Side-chain changes in a minibinder directed at ribosomal protein eL18

The target was large ribosomal subunit protein eL18 from Candidatus Heimdallarchaeota.

Target sequence: MPKRTGPTDSNLIEVINLLKKLSSEHDVQIWKTVAEKLEKPRRQRATVNLSKINRYVNNDEIAVVPGSVLSSGVLDHPVTIAALRFSENAKAKIADSNSKMMTLTELIKNPPEPKKVKIIV

Starting minibinder sequence: HSKEEDEKFLMALGILLLAVYEQEPSREEREETVELLKQQAEKYPDAAKKYKKLFELIVDVILNQ

All structures and outcomes described here were computed, and none was measured experimentally.

The first mutant, Y21F+L54F+L57F, ranked far worse than the starting sequence, which remained the working design. Without the tyrosine hydroxyl, binder position 21 no longer hydrogen-bonded to the backbone of target L38 and K40. On the binder's third helix, F54 shifted from target V15 toward L19, L22 and W31, while F57 added target L18. The larger rings may have fitted this helical surface poorly, but no single change could be blamed.

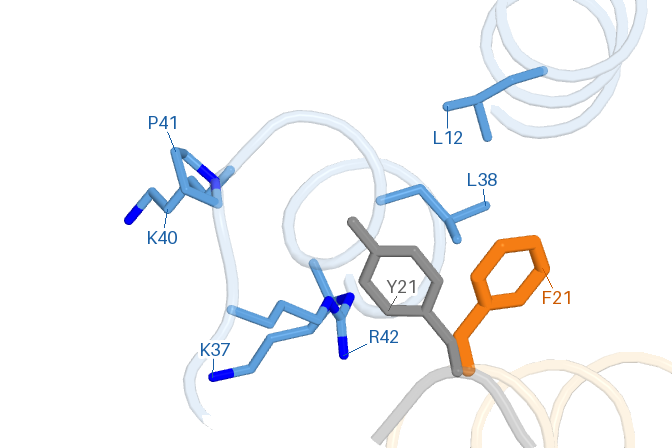
Y21F is shown near target L12, L38, K40 and R42, with the old side chain in gray, the new one in orange and target residues in blue. Here and below, any dashes link polar atoms that lie close in one sampled model; the text follows the consensus of the predictions, so the two can differ.

Predicted binding was weaker for L17W+R30D. The tryptophan, on the first helix, spread from target L38 onto V15, L19, W31 and V34, and D30 removed a positive charge near target R42. Both looked helpful, yet binder L18 and Y21 lost packing, so the bulky indole may have displaced its neighbors.

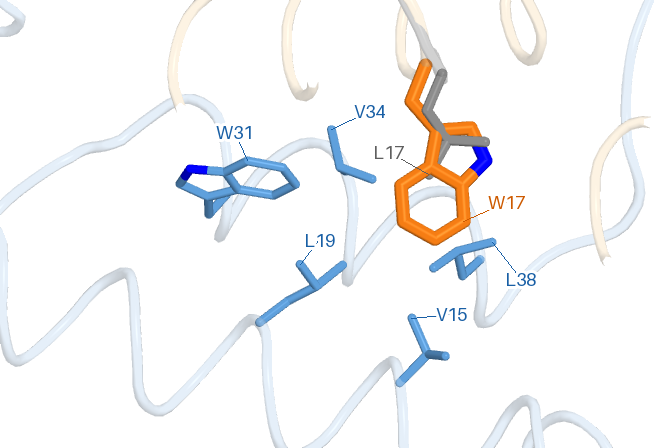
L17W is shown with target V15, L19, W31, V34 and L38.

K3E+E7K was predicted to be tolerated, without displacing the working design. Near the binder's N-terminus, E3 formed a hydrogen bond to target H26, while K7 kept target V28 but lost P114. This end of the first helix appeared fairly indifferent to the exchange of charges.

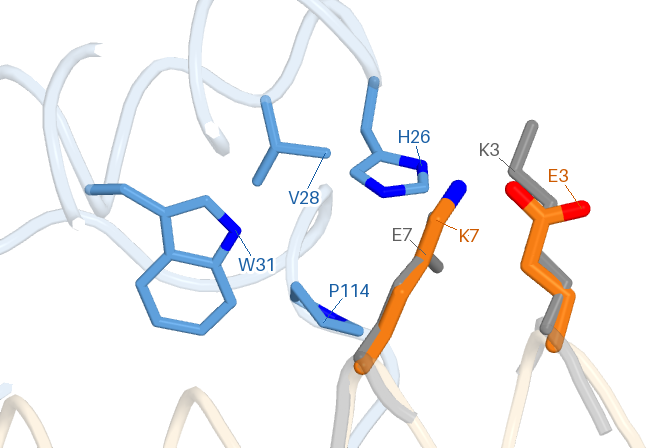
E7K and K3E are shown with target H26, V28, W31 and P114.

The mutant L18F+Y51F ranked worse. Binder L18 had rested among target K37, L38, P66 and I119; phenylalanine gave up L38 and reached V34 and V121. F51 still lay against target L22 but lacked the hydroxyl that had bonded to H26. Binder E24 also lost its salt bridge to target R42. Either the altered fit or the missing polar contacts could have been responsible.

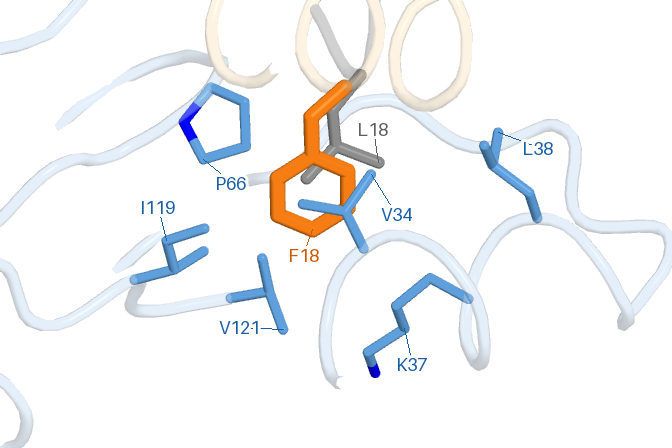
L18F is shown with target V34, K37, L38, P66, I119 and V121.

E22R+L54E was predicted to be damaging. Arginine reached the backbone of target Q44, in a loop that the original glutamate had only grazed. E54 kept target L18 but lost V15, and placing a carboxylate against this hydrophobic patch plausibly cost more than the new hydrogen bond returned.

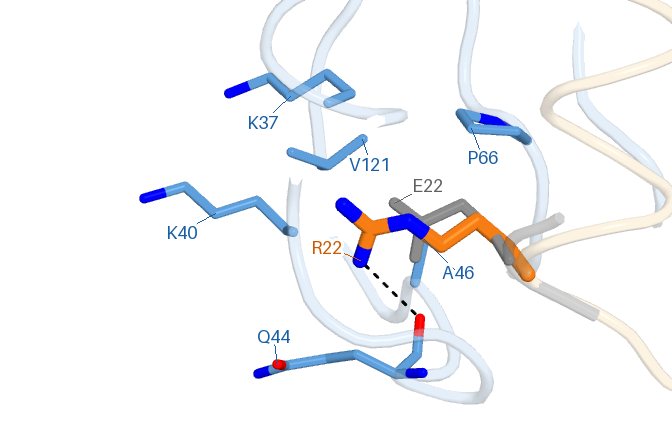
E22R is shown with target Q44, A46, P66 and V121.

Y44W+L54H+I58L also ranked below the working design. The tryptophan, in a binder loop, found no lasting contact. H54 lost target V15, and L58 only brushed that valine, against which isoleucine had packed. A looser grip of the third helix on V15 was a reasonable, though unproven, explanation.

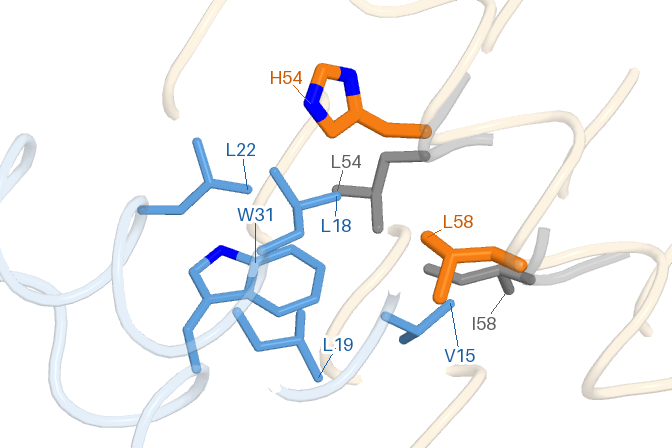
L54H and I58L are shown with target V15, L18, L19, L22 and W31.

D60Q left predicted binding essentially unchanged and was not kept. Glutamine hydrogen-bonded to target N11 as aspartate had, suggesting that this third-helix position did not need a negative charge to serve as a polar partner.

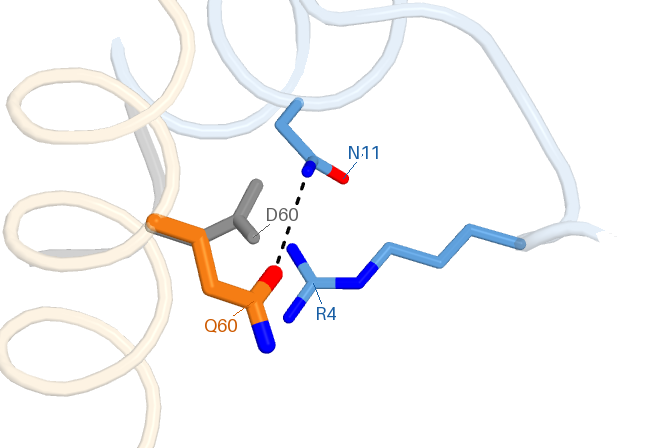
D60Q is shown with target R4 and N11.

For L57Q, the ranking was about level with the working design, which stayed in place. Leucine had packed against target N11, E14 and V15. Glutamine left V15 and hydrogen-bonded to N11 and E14, while the salt bridge from binder K53 to target E14 disappeared. At this partly polar site, hydrogen bonding seemed able to stand in for packing.

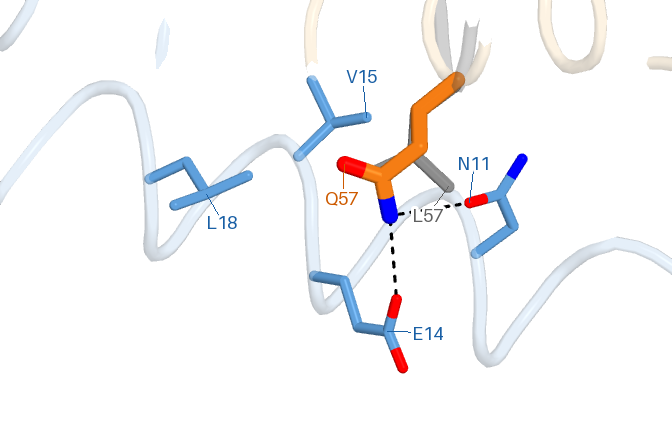
L57Q is shown with target N11, E14, V15 and L18.

I15Y+Q23S+L57Y was predicted to be severely damaging. The binder could not be placed reliably, so there were no new contacts to examine. Binder I15 had sat among target V64, L104 and I108, where tyrosine might have been too large. Serine was probably too short to reproduce the bonds from binder Q23 to target R85 and the P66 backbone, and Y57 added bulk to the third helix.

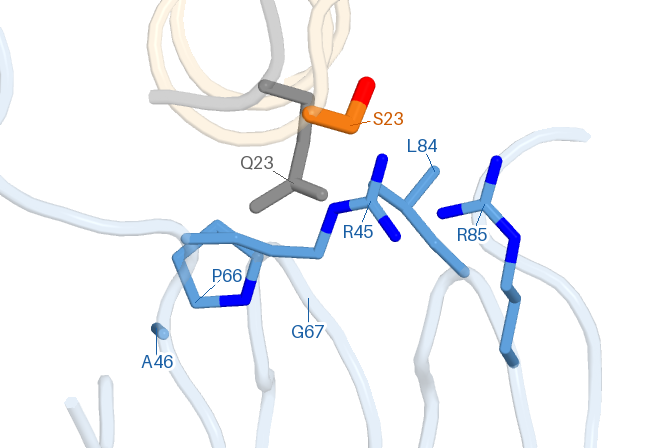
Q23S is shown with target R45, P66, G67, L84 and R85.

With Q23L+K43W, predicted binding was weaker. Leucine preserved packing on target G67 and L84, but the hydrogen bonds from position 23 to target R45, P66 and R85 vanished. On the second helix, W43 lost the lysine's bond to the backbone of target K109 and made no stable contact instead. Both changes replaced polar interactions with hydrophobic bulk, which probably accounted for the decline.

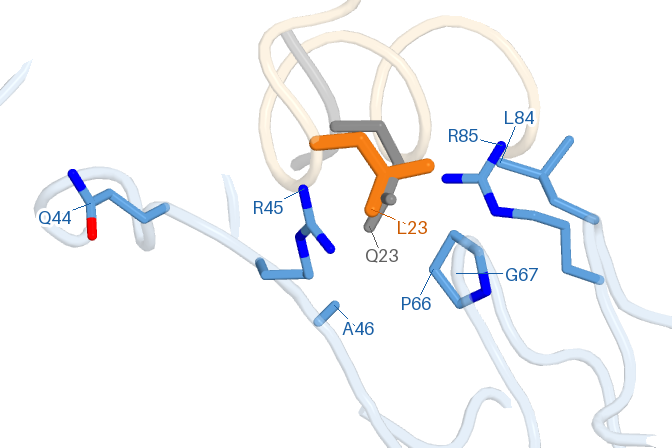
Q23L is shown with target R45, P66, G67, L84 and R85.

A19D+L54K ranked far worse, and its position on the target was too uncertain to interpret. Binder A19 had packed on target P66, and binder L54 on target V15 and L18. Each change thus introduced a charge at a nonpolar contact, where shedding water would be expected to be costly.

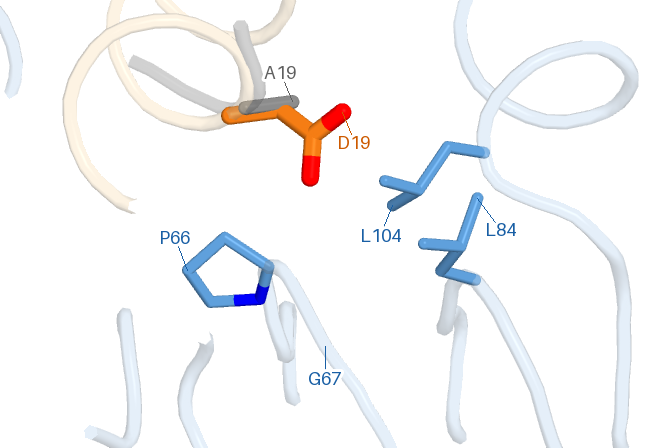
A19D is shown with target P66, G67, L84 and L104.

The single change E22M was predicted to be advantageous, and this mutant became the working design. Where glutamate had scarcely engaged the target, methionine packed on its A46 and V121. A flexible, nonpolar side chain apparently suited this patch at the end of the first helix. At the binder's C-terminus, N64 and Q65 also came to rest on target T8.

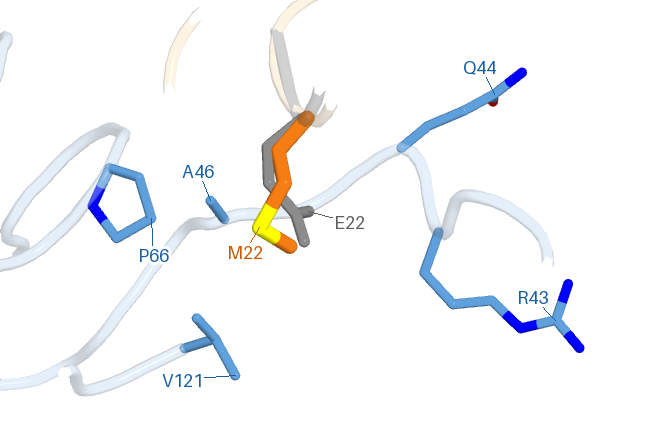
E22M is shown with target Q44, A46, P66 and V121.

M11T+Y21Q+K43R ranked better still, and all three changes were carried forward. Threonine gave up the methionine's packing on target P111, P112, P114 and V117, but touched I30 and hydrogen-bonded to W31. Q21 retained only packing on target L38. R43 kept the bond to the backbone of target K109 and also packed against that residue. With so much contact lost, the gain was not readily explained or assigned to one change. It did indicate that the hydrogen bonds of Y21 were dispensable, at least in this combination.

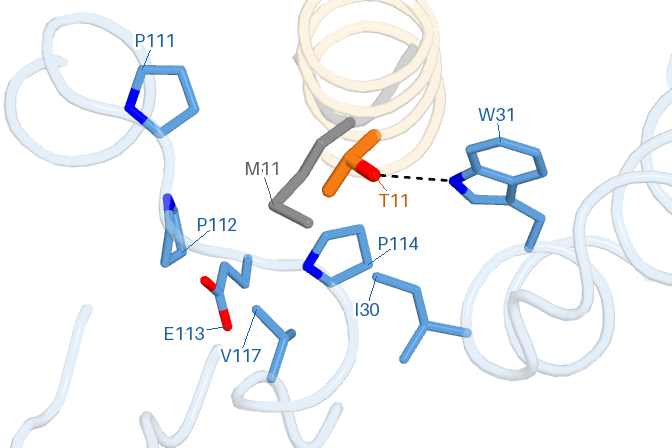
M11T is shown with target I30, W31, P111, P112, P114 and V117.

E7Y made no appreciable difference to the ranking and was set aside. Glutamate had contacted target V28, W31 and P114; tyrosine added I30, P111 and P112, with a hydrogen bond to the P112 backbone. Binder T11 and M22 meanwhile lost some packing, which may have offset the broader footprint.

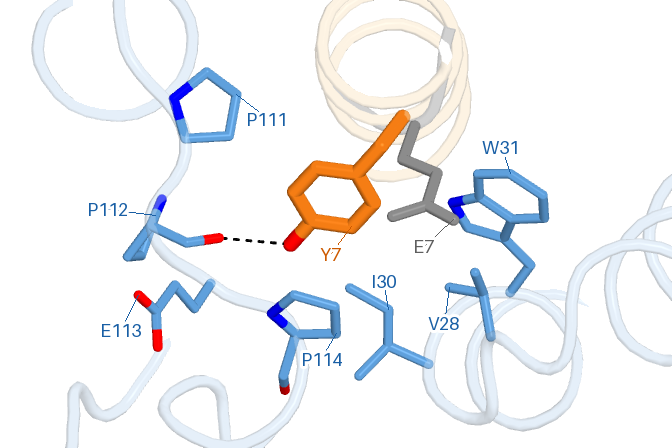
E7Y is shown with target V28, I30, W31, P111, P112 and P114.

Predicted binding was much weaker for K8R+T11I+Q23M. R8 gained a salt bridge to target E113, and I11 packed more widely than threonine but could not hydrogen-bond to target W31. M23 lay against target R45 and L84, without the glutamine's bonds to R45, R85 and the P66 backbone. As with serine and leucine, replacing Q23 accompanied a decline, which pointed toward its amide without excluding the other changes.

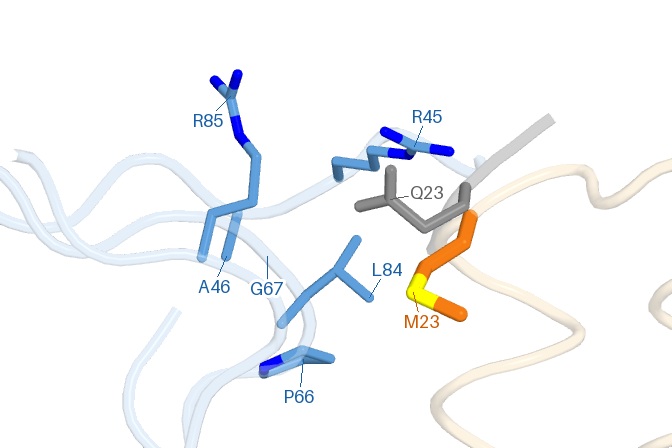
Q23M is shown with target R45, P66, G67, L84 and R85.

The pair E7Y+Q40L ranked better and was adopted as the working design. This time tyrosine hydrogen-bonded to target H26 and packed on H26, V28, W31 and P114. L40, on the second helix, touched target I108 as glutamine had, but offered it a wholly nonpolar surface. Because E7Y alone had been neutral in the same background, the benefit probably came from Q40L, either by itself or together with the tyrosine.

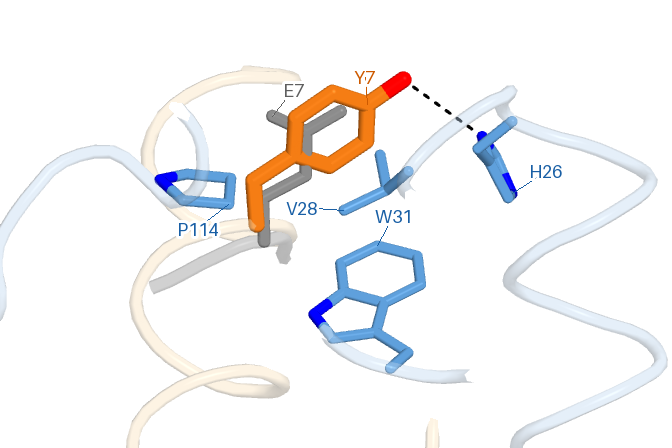
E7Y is shown with target H26, V28, W31 and P114.

G14S+V61I was predicted to be tolerated, but was not retained. Serine packed on target L19 and V34, where glycine had made little contact, and I61 extended from target N11 and L12 to T8 and V15. There appeared to be room for slightly larger side chains, though no clear reward for filling it.

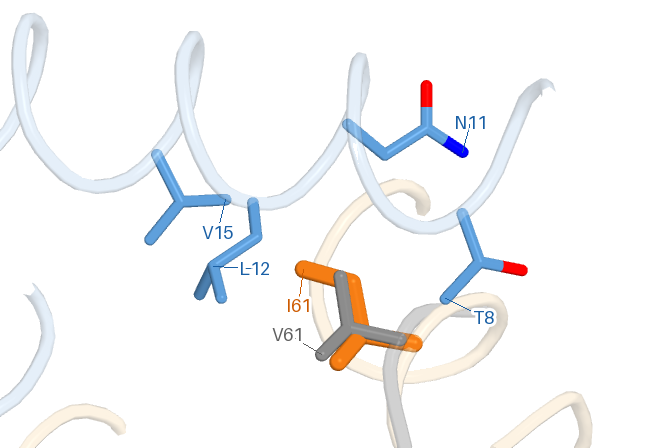
V61I is shown with target T8, N11, L12 and V15.

G14S+L17F+A19T ranked about the same as the working design, which was kept. S14 again met target V34, F17 added target L12 and V15 to L38, and T19 added target L84 to P66. Binder L18 and M22 lost contact with target P66 and V121, respectively, perhaps cancelling these gains. Phenylalanine and threonine were therefore accommodated where the larger tryptophan and the charged aspartate had featured in poorer mutants.

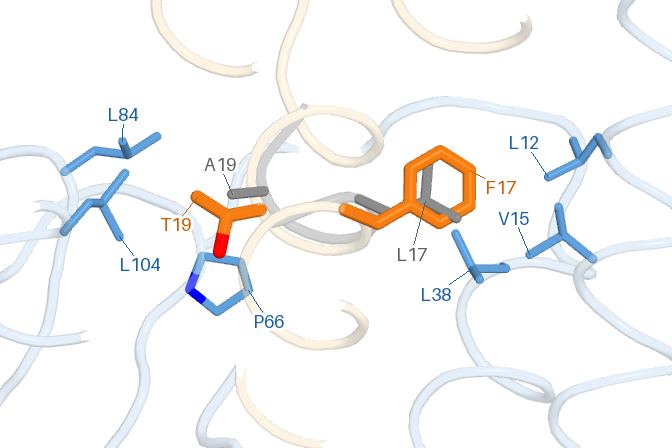
L17F and A19T are shown with target L12, V15, L38, P66 and L84.

The best design overall carried E7Y+M11T+Y21Q+E22M+Q40L+K43R. It ranked far better than the starting sequence, and its interface was predicted with confidence.

Final minibinder sequence: HSKEEDYKFLTALGILLLAVQMQEPSREEREETVELLKQLAERYPDAAKKYKKLFELIVDVILNQ

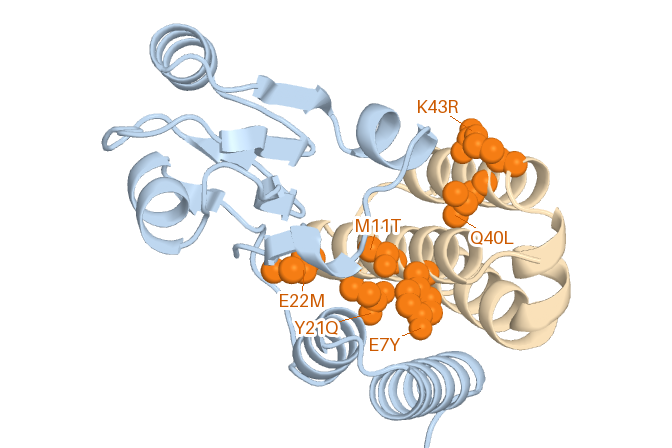
The whole final complex is shown with the target in pale blue, the binder in pale orange and the side chains that differ from the start as orange spheres.

Taken together, the predictions favored a largely aliphatic binding face with a few well-placed polar groups. On the first helix, this meant I15 against target V64, L18 among target K37, L38, P66 and I119, a small uncharged residue at 19 beside target P66, and methionine at 22 on target A46 and V121, the only gain traced to a single change. They favored keeping Q23 for its bonds to target R85 and the P66 backbone. T11 beside target W31 and Q21 on target L38 were supported only jointly with R43. On the second helix, leucine at 40 appeared to suit target I108, with a long basic side chain at 43 near target K109. On the third, L54 and I58 were best left covering the hydrophobic patch around target V15, whereas positions 57 and 60 accepted glutamine beside target N11.

The predictions disfavored charges at binder positions 19 and 54, loss of the amide at 23, aromatic rings at 15, 18, 54 and 57, and tryptophan at 17 or 43, although each of these was seen only alongside other changes. Additional contact alone was often unrewarded, and matching the size and polarity of a side chain to its patch of eL18 appeared to matter more.